The binder covered a largely helical surface near the N-terminus of an odorant binding protein from Ditrysia. Along this surface, a cluster of glutamates gave way to a stretch rich in lysine and then to a patch of methionine and leucine. The binder was an antibody Fv, made up of a heavy and a light variable domain.

Target sequence: MTEEELKAEFTKHVMKCLKTNPVEMAELTNLQKLIVPQRNDVKCLLACAYKSEGLMTQDGLYNLEHAYKVAELTKNGDEKRLENGKKMSDLCSEVNKQKVSDGEKGCERAGLMFKCGVENAPKFGFKL

Starting Fv: VH: QITLKESGPTLVKPTQTLTLTCTFSGFSLSTLLTELSWIRQPPGKALEWLASIVGPKFKVYNPSLKSRLTVTKDTSKNQVVLTMTNMDPVDTATYYCARVDYLDGYYWGQGTLVTVSS VL: DIQMTQSPSSLSTSVGDRVTITCRASQDISKYLAWYQQKPGKAPKLLIYDADNLDSGVASRFSGSGSGTDFTFTISSLQPEDVATYFCQQTRRARRTFGQGTKLEIK

Folding the sequences together gives this model.
């Protein structure tokens, strides 16, 4: 699985989630530019997409087991790439230790997950 | 009402490059969060996915055909273009474009039969 | 790639009968499976998305179920206009794959 395919798959989950989590078009454009969302409606859209894709559990938590499966699928014969993917996953699983006020909805934690990915992906050699 | 129509040559010679255009209309929103796909069906056989554009820029290709395929999008003309190089008689099929818009539904063009023959 | 294995490959039955078609994925695809109807000379028509959601305007005699790797498509009471080929498609991965199809005929 290529990085382009992974991004396409996540975009599909976001599009499916628009039925239940509508947001203004400008907010979708901001997400495409990797701008960390501040609005709760955008964070809830991300939570829906993360749950749909599997990176967030139905309980609203970062799913490290799933993140490892994605790292395996995207290593493409490159074991260093796999190692970096797992290290990034471990780093971003730390969002589970942060307290959120919306419980299993996961909207606040989805914002933290998105922020972690945007800030750290380049450090591990991944393009967003 | 959203409609899609495939256009291009109906006959190509082996080794030639096929260029197909999907023209779409009736979009109610200027949304960048759509999936546009090319799918083919050889006579009497199963559907085979070729390529998609997901959202504004993410292109995905059938890995068995990736070296032969290019998909591009022209938003000013409401068109998606498929280019497939080095055509062979086994590529004879009906070629469809399809659009998924999770707000507006699923749409297929009528298909165009492309015959590859010398 | 995720292989989709569809069964049976053909089916002949009577008007009013219950029709069941199965589709198996080679990997867990959650509920991300679609069912299509295709009549000769026509483009495929979506009937069911996300395993069990009926598309708008589709007759209520059509239904789908399943998750993970095993999926079922059902026509509760076959009508003459339901003569077609039916396909499943996994929608879990960007690399889309289809079942080989089930040709449905009336005795």
């Amino acid at each position: 699985m290529t990085e382009e395919e992974l991004k396409a798959e996540f975009t599909k989950h976001v599009m499916k989630c628009l039925k239940t989590n509508p947001v203004e078009m400008a907010e979708l454009t901001n997400l495409q530019k990797l701008i960390v969302p501040q609005r709760n409606d955008v964070k809830c859209l991300l939570a829906c997409a993360y749950k749909s894709e599997g990176l967030m559990t139905q309980d609203g938590l970062y799913n490290l087991e799933h993140a490892y499966k994605v790292a395996e699928l995207t290593k493409n014969g490159d074991e260093k790439r796999l190692e970096n993917g797992k290290k990034m996953s471990d780093l971003c699983s730390e969002v589970n230790k942060q307290k959120v006020s919306d419980g299993e909805k996961g909207c606040e934690r989805a914002g933290l997950m998105f922020k972690c990915g945007v800030e750290n992906a380049p450090k591990f050699g991944f393009k967003l | 009402q959203i409609t899609l129509k495939e256009s291009g040559p109906t006959l190509v010679k082996p080794t030639q490059t096929l260029t197909l255009t999907c023209t779409f209309s009736g979009f109610s929103l200027s949304t960048l969060l759509t999936e546009l796909s090319w799918i083919r069906q050889p006579p009497g056989k199963a559907l085979e996915w070729l390529a998609s554009i997901v959202g504004p820029k993410f292109k995905v290709y059938n890995p068995s055909l990736k070296s032969r395929l290019t998909v591009t999008k022209d938003t000013s003309k409401n068109q998606v273009v498929l280019t497939m190089t080095n055509m062979d008689p086994v590529d004879t099929a009906t070629y469809y474009c399809a659009r998924v818009d999770y707000l507006d539904g699923y749409y297929w063009g009528q298909g165009t039969l492309v015959t590859v023959s010398s | 790639d995720i292989q989709m294995t569809q069964s049976p490959s053909s089916l002949s039955t009577s008007v009013g009968d219950r029709v069941t078609i199965t589709c198996r994925a080679s990997q867990d695809i959650s509920k991300y499976l679609a069912w299509y109807q295709q009549k000769p000379g026509k483009a495929p028509k979506l009937l069911i998305y996300d395993a069990d959601n009926l598309d708008s305007g589709v007759a209520s005699r059509f239904s789908g179920s399943g998750s993970g790797t095993d999926f079922t498509f059902t026509i509760s009471s076959l009508q003459p206009e339901d003569v077609a080929t039916y396909f499943c498609q996994q929608t879990r991965r960007a690399r889309r794959t289809f079942g080989q199809g089930t040709k449905l005929e009336i005795k």

All structures and outcomes described here were computed, and none was measured. Binder residues carry the prefix H: or L:, target residues carry none, and numbering is sequential along each chain rather than by an antibody scheme. Each variant was built on, and compared with, the best design so far, termed the incumbent.

The first variant combined H:Val54 to Ile, H:Tyr102 to Phe and H:Leu103 to Ile, and its predicted affinity was far lower. In the starting design, H:Val54 rested against Ala8 and Thr11, H:Leu103 lay on Lys19, and H:Tyr102 grazed Met15, Lys16 and Lys19. The variant could not be placed reliably on the target, so its contacts could not show which of these conservative mutations was responsible.

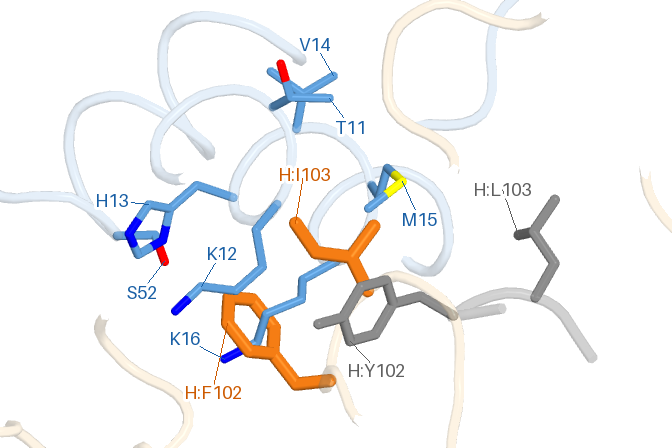
H:Tyr102 to Phe and H:Leu103 to Ile are overlaid on the earlier pose near Lys12, Met15 and Lys16, with old side chains gray, new ones orange and target residues blue. Throughout, dashed lines are the polar contacts of just the one model drawn; the text counts only contacts that most of the models share.

Mutating H:Tyr102 to Ile alone also gave a far lower predicted affinity. Again no dependable binding geometry emerged. Although its contacts were light, this CDR-H3 tyrosine appeared important, perhaps because it supported the loop in a way that a shorter, β-branched side chain could not.

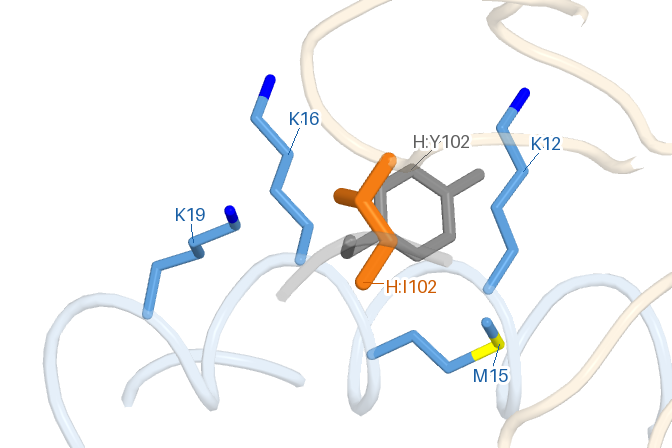
H:Tyr102 to Ile is shown with Lys12, Met15, Lys16 and Lys19.

With L:Tyr32 to Glu, predicted affinity was far higher, and this variant became the incumbent. The CDR-L1 tyrosine had lain against His13 and Lys16 and hydrogen bonded to Ser52, whereas the glutamate formed salt bridges with Lys12 and Lys16. In addition, L:Arg92 gained a hydrogen bond to the Ser52 backbone, and L:Arg96 no longer sat close to the like charge of Lys12. Better charge complementarity around the lysines was the likely explanation.

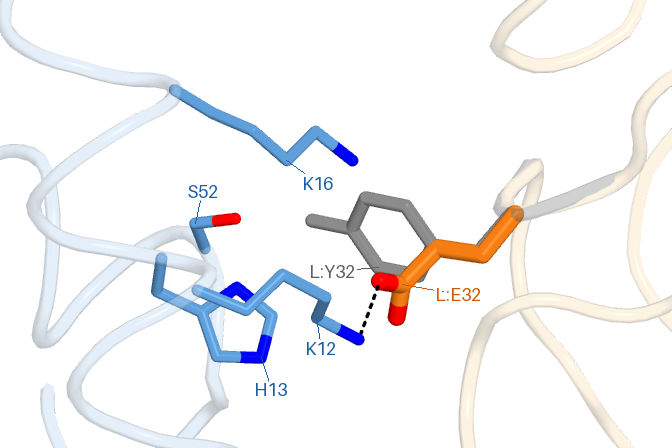
L:Tyr32 to Glu is shown with Lys12, His13, Lys16 and Ser52.

H:Leu32 to Gln, L:Ala94 to His and L:Arg95 to Tyr together lowered predicted affinity sharply. The glutamine gave up the leucine's packing against Leu28 and only brushed Met25. The histidine stayed against Glu5 but lost the alanine's packing and backbone hydrogen bond with Glu9, and the tyrosine lost the arginine's faint contact with Glu5. Both ends of the interface seemed to suffer, despite firmer contact between H:Leu33 and Met15.

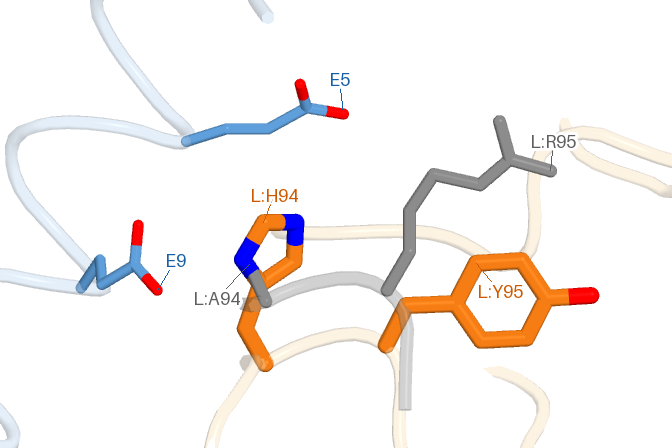
L:Ala94 to His and L:Arg95 to Tyr appear beside Glu5 and Glu9.

The fifth variant reverted L:Glu32 to Tyr and added L:Thr91 to Asp and L:Ala94 to Pro; predicted affinity was lower. The aspartate took over the salt bridges to Lys12 and Lys16, and others formed from H:Glu35 to Lys12 and from L:Arg92 to Glu9. However, proline, which has no amide hydrogen, lost the backbone hydrogen bond to Glu9. Backbone bonds to Lys12 also disappeared, and L:Arg96 again approached that lysine. The added ion pairs apparently did not repay these losses.

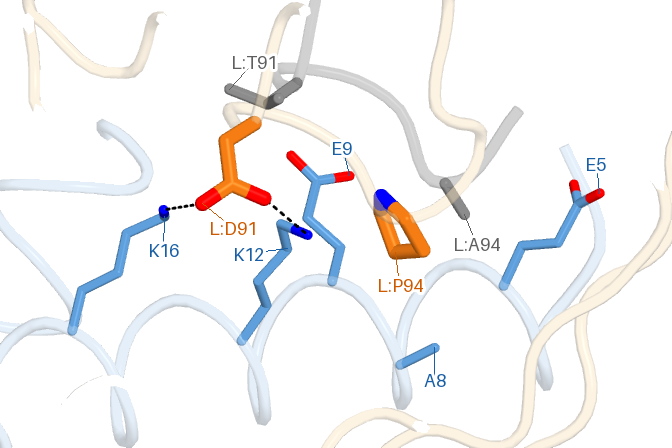
L:Ala94 to Pro and L:Thr91 to Asp are drawn with Ala8, Glu9, Lys12 and Lys16.

Combining H:Leu33 to Thr, H:Leu36 to Asp and L:Ala94 to Val raised predicted affinity, and all three were carried forward. H:Leu33 had only skimmed the hydrophobic patch in the incumbent, while the smaller threonine settled against Leu18 and Met25. The valine kept the backbone bond to Glu9 and lay against Ala8, Glu9 and Lys12. Neither residue at H:36 made lasting contact with the target. The gain, which could not be assigned to one mutation, came although H:Leu103 left Lys19 and L:Arg93 lost its salt bridge to Glu9.

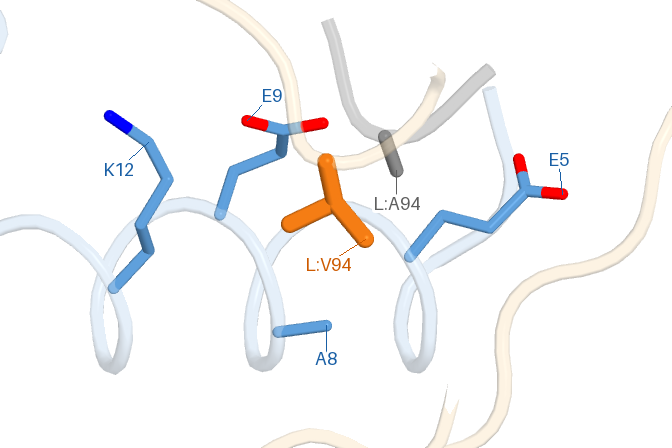
L:Ala94 to Val is shown among Glu5, Ala8, Glu9 and Lys12.

A variant carrying H:Val60 to Gly, H:Tyr102 to Trp and L:Arg92 to Tyr had much lower predicted affinity. Glycine removed the packing against Glu5, and tryptophan added Lys12 to the tyrosine's contacts with Met15 and Lys16. L:Tyr92 kept the backbone bond to Lys12 but lost the arginine's hydrogen bonds to the main chain of Ser52 and Glu53. The missing valine side chain or the bulkier ring may have been responsible.

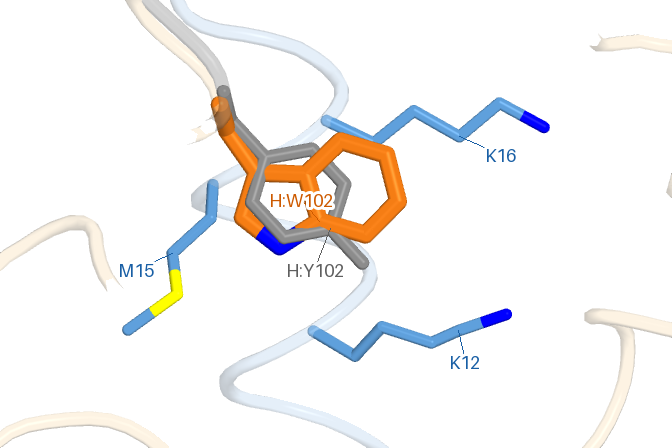
H:Tyr102 to Trp appears with Lys12, Met15 and Lys16.

H:Lys59 to Arg left predicted affinity essentially unchanged and was not retained. Both residues bonded to Glu4 through their backbone, an interaction that was presumably indifferent to an exchange of basic side chains.

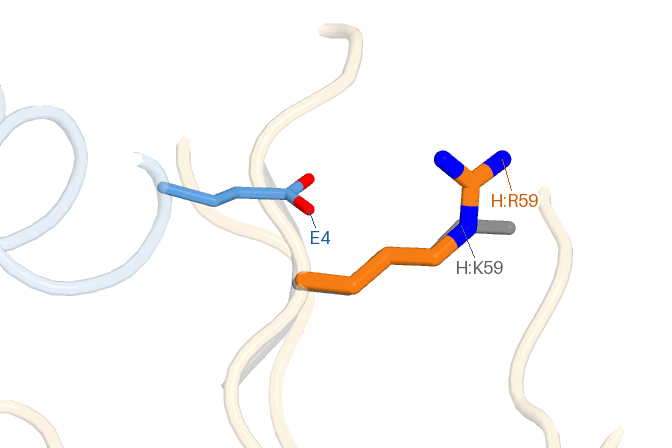
H:Lys59 to Arg is shown beside Glu4.

Tested alone, L:Arg92 to Tyr made little difference to predicted affinity, and the incumbent stood. The backbone bond to Lys12 persisted, while the bonds to Ser52 and Glu53 were lost and so appeared dispensable. This pointed to the heavy-chain mutations as the source of the seventh variant's decline.

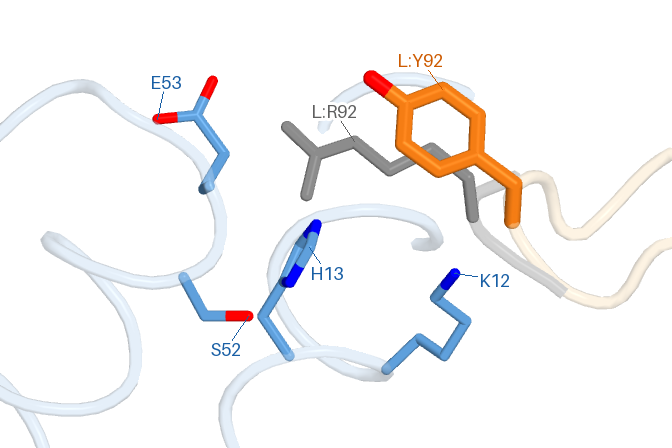
L:Arg92 to Tyr is drawn with Lys12, His13, Ser52 and Glu53.

When H:Leu103 to Trp was paired with L:Arg92 to Asp, predicted affinity fell. Tryptophan lay against Leu18 as leucine had, and aspartate, like tyrosine before it, kept only the backbone bond to Lys12. Elsewhere, H:Thr33 lost its packing with Leu18, and L:Asp50 its salt bridge with Lys16. These indirect losses may have mattered more than those at the mutated sites.

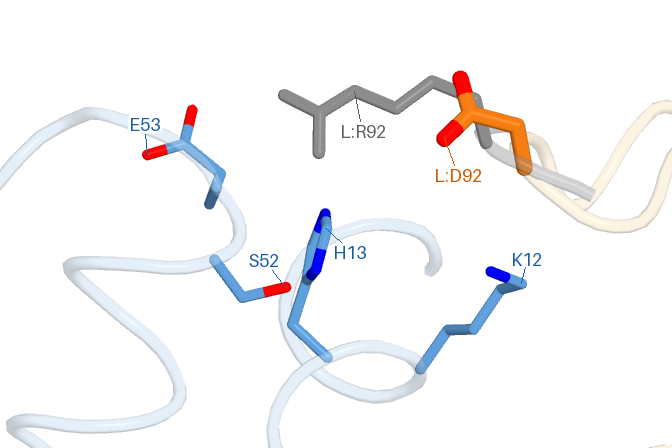
L:Arg92 to Asp is drawn with Lys12, His13, Ser52 and Glu53.

H:Pro56 to Gly together with L:Arg92 to Tyr gave a higher predicted affinity and a new incumbent. The proline's packing against Gln32 vanished, but the H:Gly55 backbone now hydrogen bonded to that residue, H:Lys57 bonded to its main chain, and H:Leu32 gained packing against Leu28. L:Tyr92 behaved as before. Since it had been neutral alone, the glycine was the probable source of the gain, perhaps by freeing CDR-H2 to settle around Gln32.

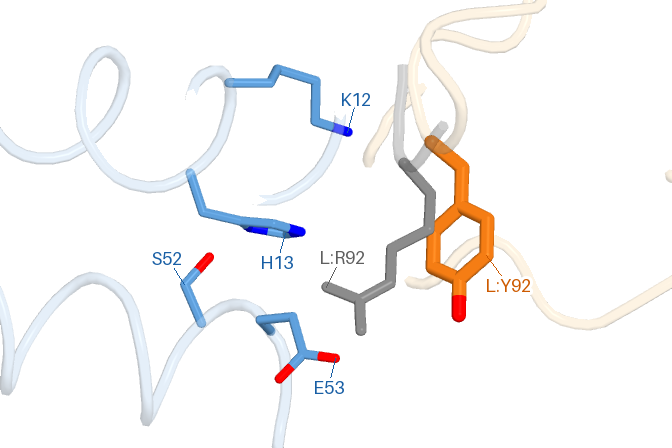
L:Arg92 to Tyr appears near Lys12, His13, Ser52 and Glu53.

The twelfth variant introduced H:Ser30 to Arg, H:Gly55 to Arg and H:Lys57 to Val, and was lower in predicted affinity. Position H:30 made no stable contact in either form. H:Arg55 lay against Thr11 and Gln32 and hydrogen bonded to the latter, replacing the glycine's backbone bond. The valine lost the lysine's hold on Gln32 and only grazed it and Glu4. The new side-chain contacts seemed a poor substitute for the earlier main-chain bonding.

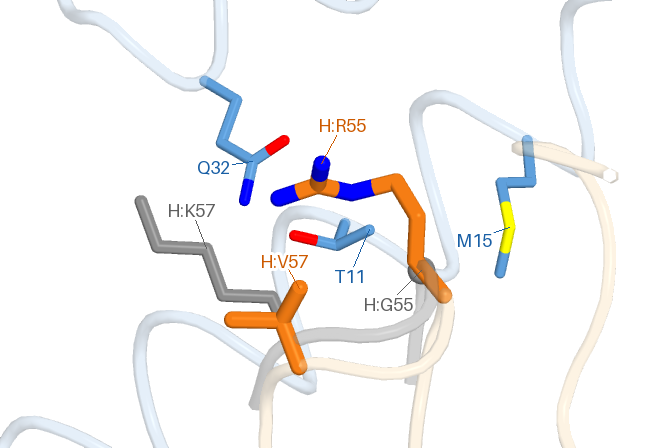
H:Gly55 to Arg and H:Lys57 to Val are shown with Thr11, Met15 and Gln32.

Reverting L:Tyr92 to Arg and L:Val94 to Ala kept predicted affinity about level, and the incumbent was retained. The arginine recovered its bonds to Ser52 and Glu53, and L:Arg93 its salt bridge to Glu9. The alanine exchanged contact with Ala8 and Lys12 for Glu5 while preserving the backbone bond to Glu9. Either small residue thus seemed acceptable at L:94, suggesting that the sixth variant owed more to its heavy-chain mutations.

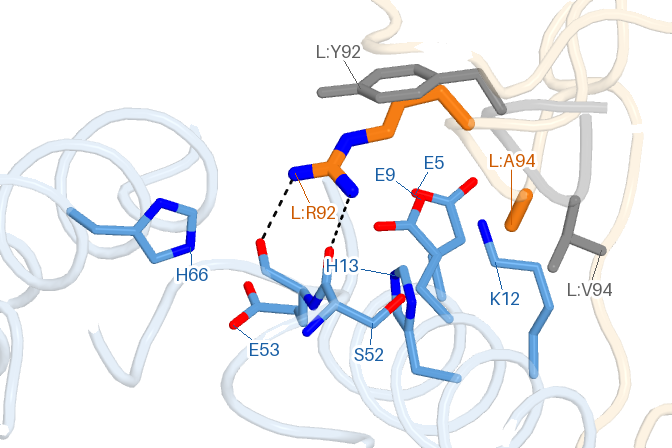
L:Val94 to Ala and L:Tyr92 to Arg appear with Glu5, Glu9, Lys12, Ser52 and Glu53.

The single mutation H:Leu32 to Trp lowered predicted affinity. Leucine had rested on Met25 and Leu28, whereas tryptophan lay on Leu28 and Gln32, and the neighbouring H:Thr33 also lost Met25. The larger ring probably displaced CDR-H1 from that part of the hydrophobic patch.

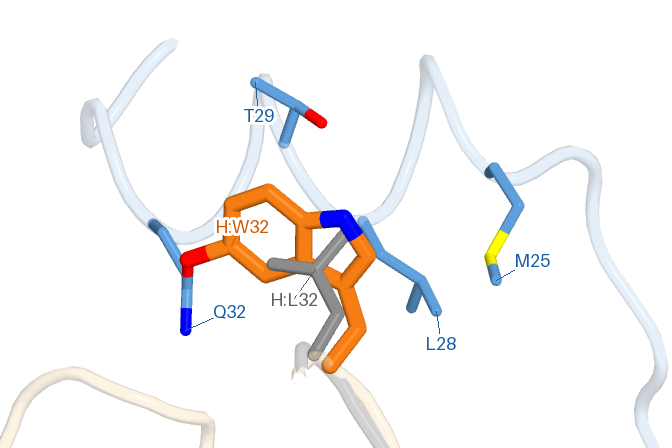
H:Leu32 to Trp is shown with Met25, Leu28, Thr29 and Gln32.

With H:Val54 to Trp, H:Lys59 to Arg and H:Val60 to Lys, predicted affinity dropped steeply. The tryptophan bonded to the Ala8 backbone and reached Met15 but left Thr11, while H:Lys60 traded packing against Glu5 for a salt bridge with Glu9. Glu4 lost its contacts with H:Phe58 and position H:59, H:Lys57 lost its bond to Gln32, and L:Glu32 no longer paired with Lys12. As H:Lys59 to Arg had been neutral alone, enlarging one or both valines had probably shifted the Fv on the helix.

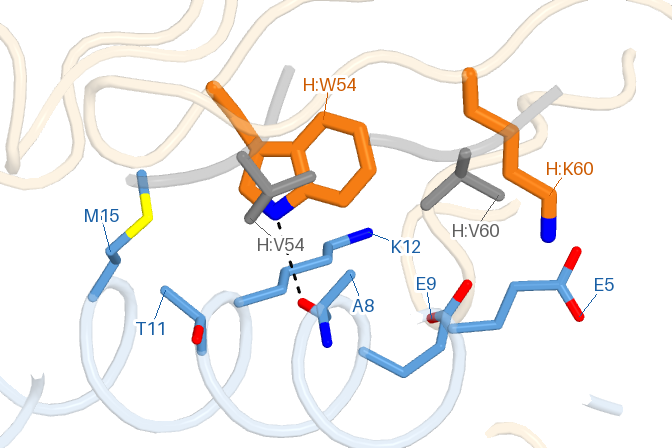
H:Val54 to Trp and H:Val60 to Lys are drawn with Glu5, Ala8, Glu9, Thr11 and Met15.

The best design overall was the eleventh variant, which had a confidently modelled interface and a far higher predicted affinity than the start. It carried H:Leu33 to Thr, H:Leu36 to Asp, H:Pro56 to Gly, L:Tyr32 to Glu, L:Arg92 to Tyr and L:Ala94 to Val.

Final Fv: VH: QITLKESGPTLVKPTQTLTLTCTFSGFSLSTLTTEDSWIRQPPGKALEWLASIVGGKFKVYNPSLKSRLTVTKDTSKNQVVLTMTNMDPVDTATYYCARVDYLDGYYWGQGTLVTVSS VL: DIQMTQSPSSLSTSVGDRVTITCRASQDISKELAWYQQKPGKAPKLLIYDADNLDSGVASRFSGSGSGTDFTFTISSLQPEDVATYFCQQTYRVRRTFGQGTKLEIK

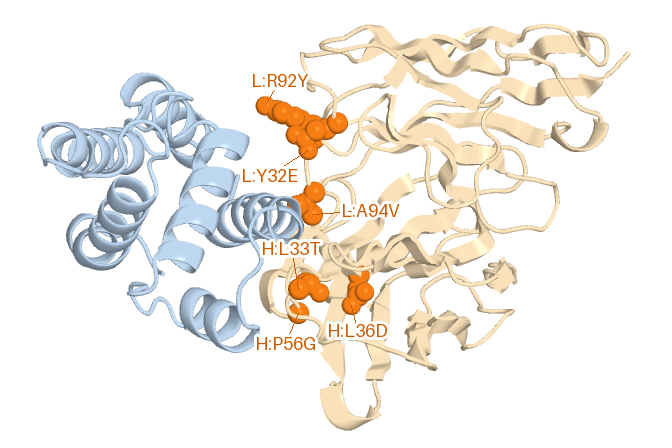
The final complex is shown with the target pale blue, the binder pale orange and the side chains that differ from the start as orange spheres.

Taken together, the predictions favored acidic side chains facing Lys12 and Lys16, most clearly L:Glu32, alongside L:Asp50. They favored a CDR-L3 whose backbone could bond to Glu9 and Lys12, with alanine or valine at L:94 and arginine or tyrosine at L:92. In the heavy chain, the preferred arrangement placed H:Leu32 and H:Thr33 on the hydrophobic patch, H:Tyr102 over Met15 and Lys16, and H:Val54, H:Phe58 and H:Val60 along the start of the helix, with H:Gly55, H:Gly56 and H:Lys57 forming a flexible turn beside Gln32. The predictions disfavored isoleucine at H:102 and tryptophan at H:32. Less certainly, because the mutations came in groups, they also disfavored other replacements of H:Tyr102, changes to either CDR-H2 valine, proline or histidine at L:94, and new side-chain contacts gained at the expense of backbone hydrogen bonds.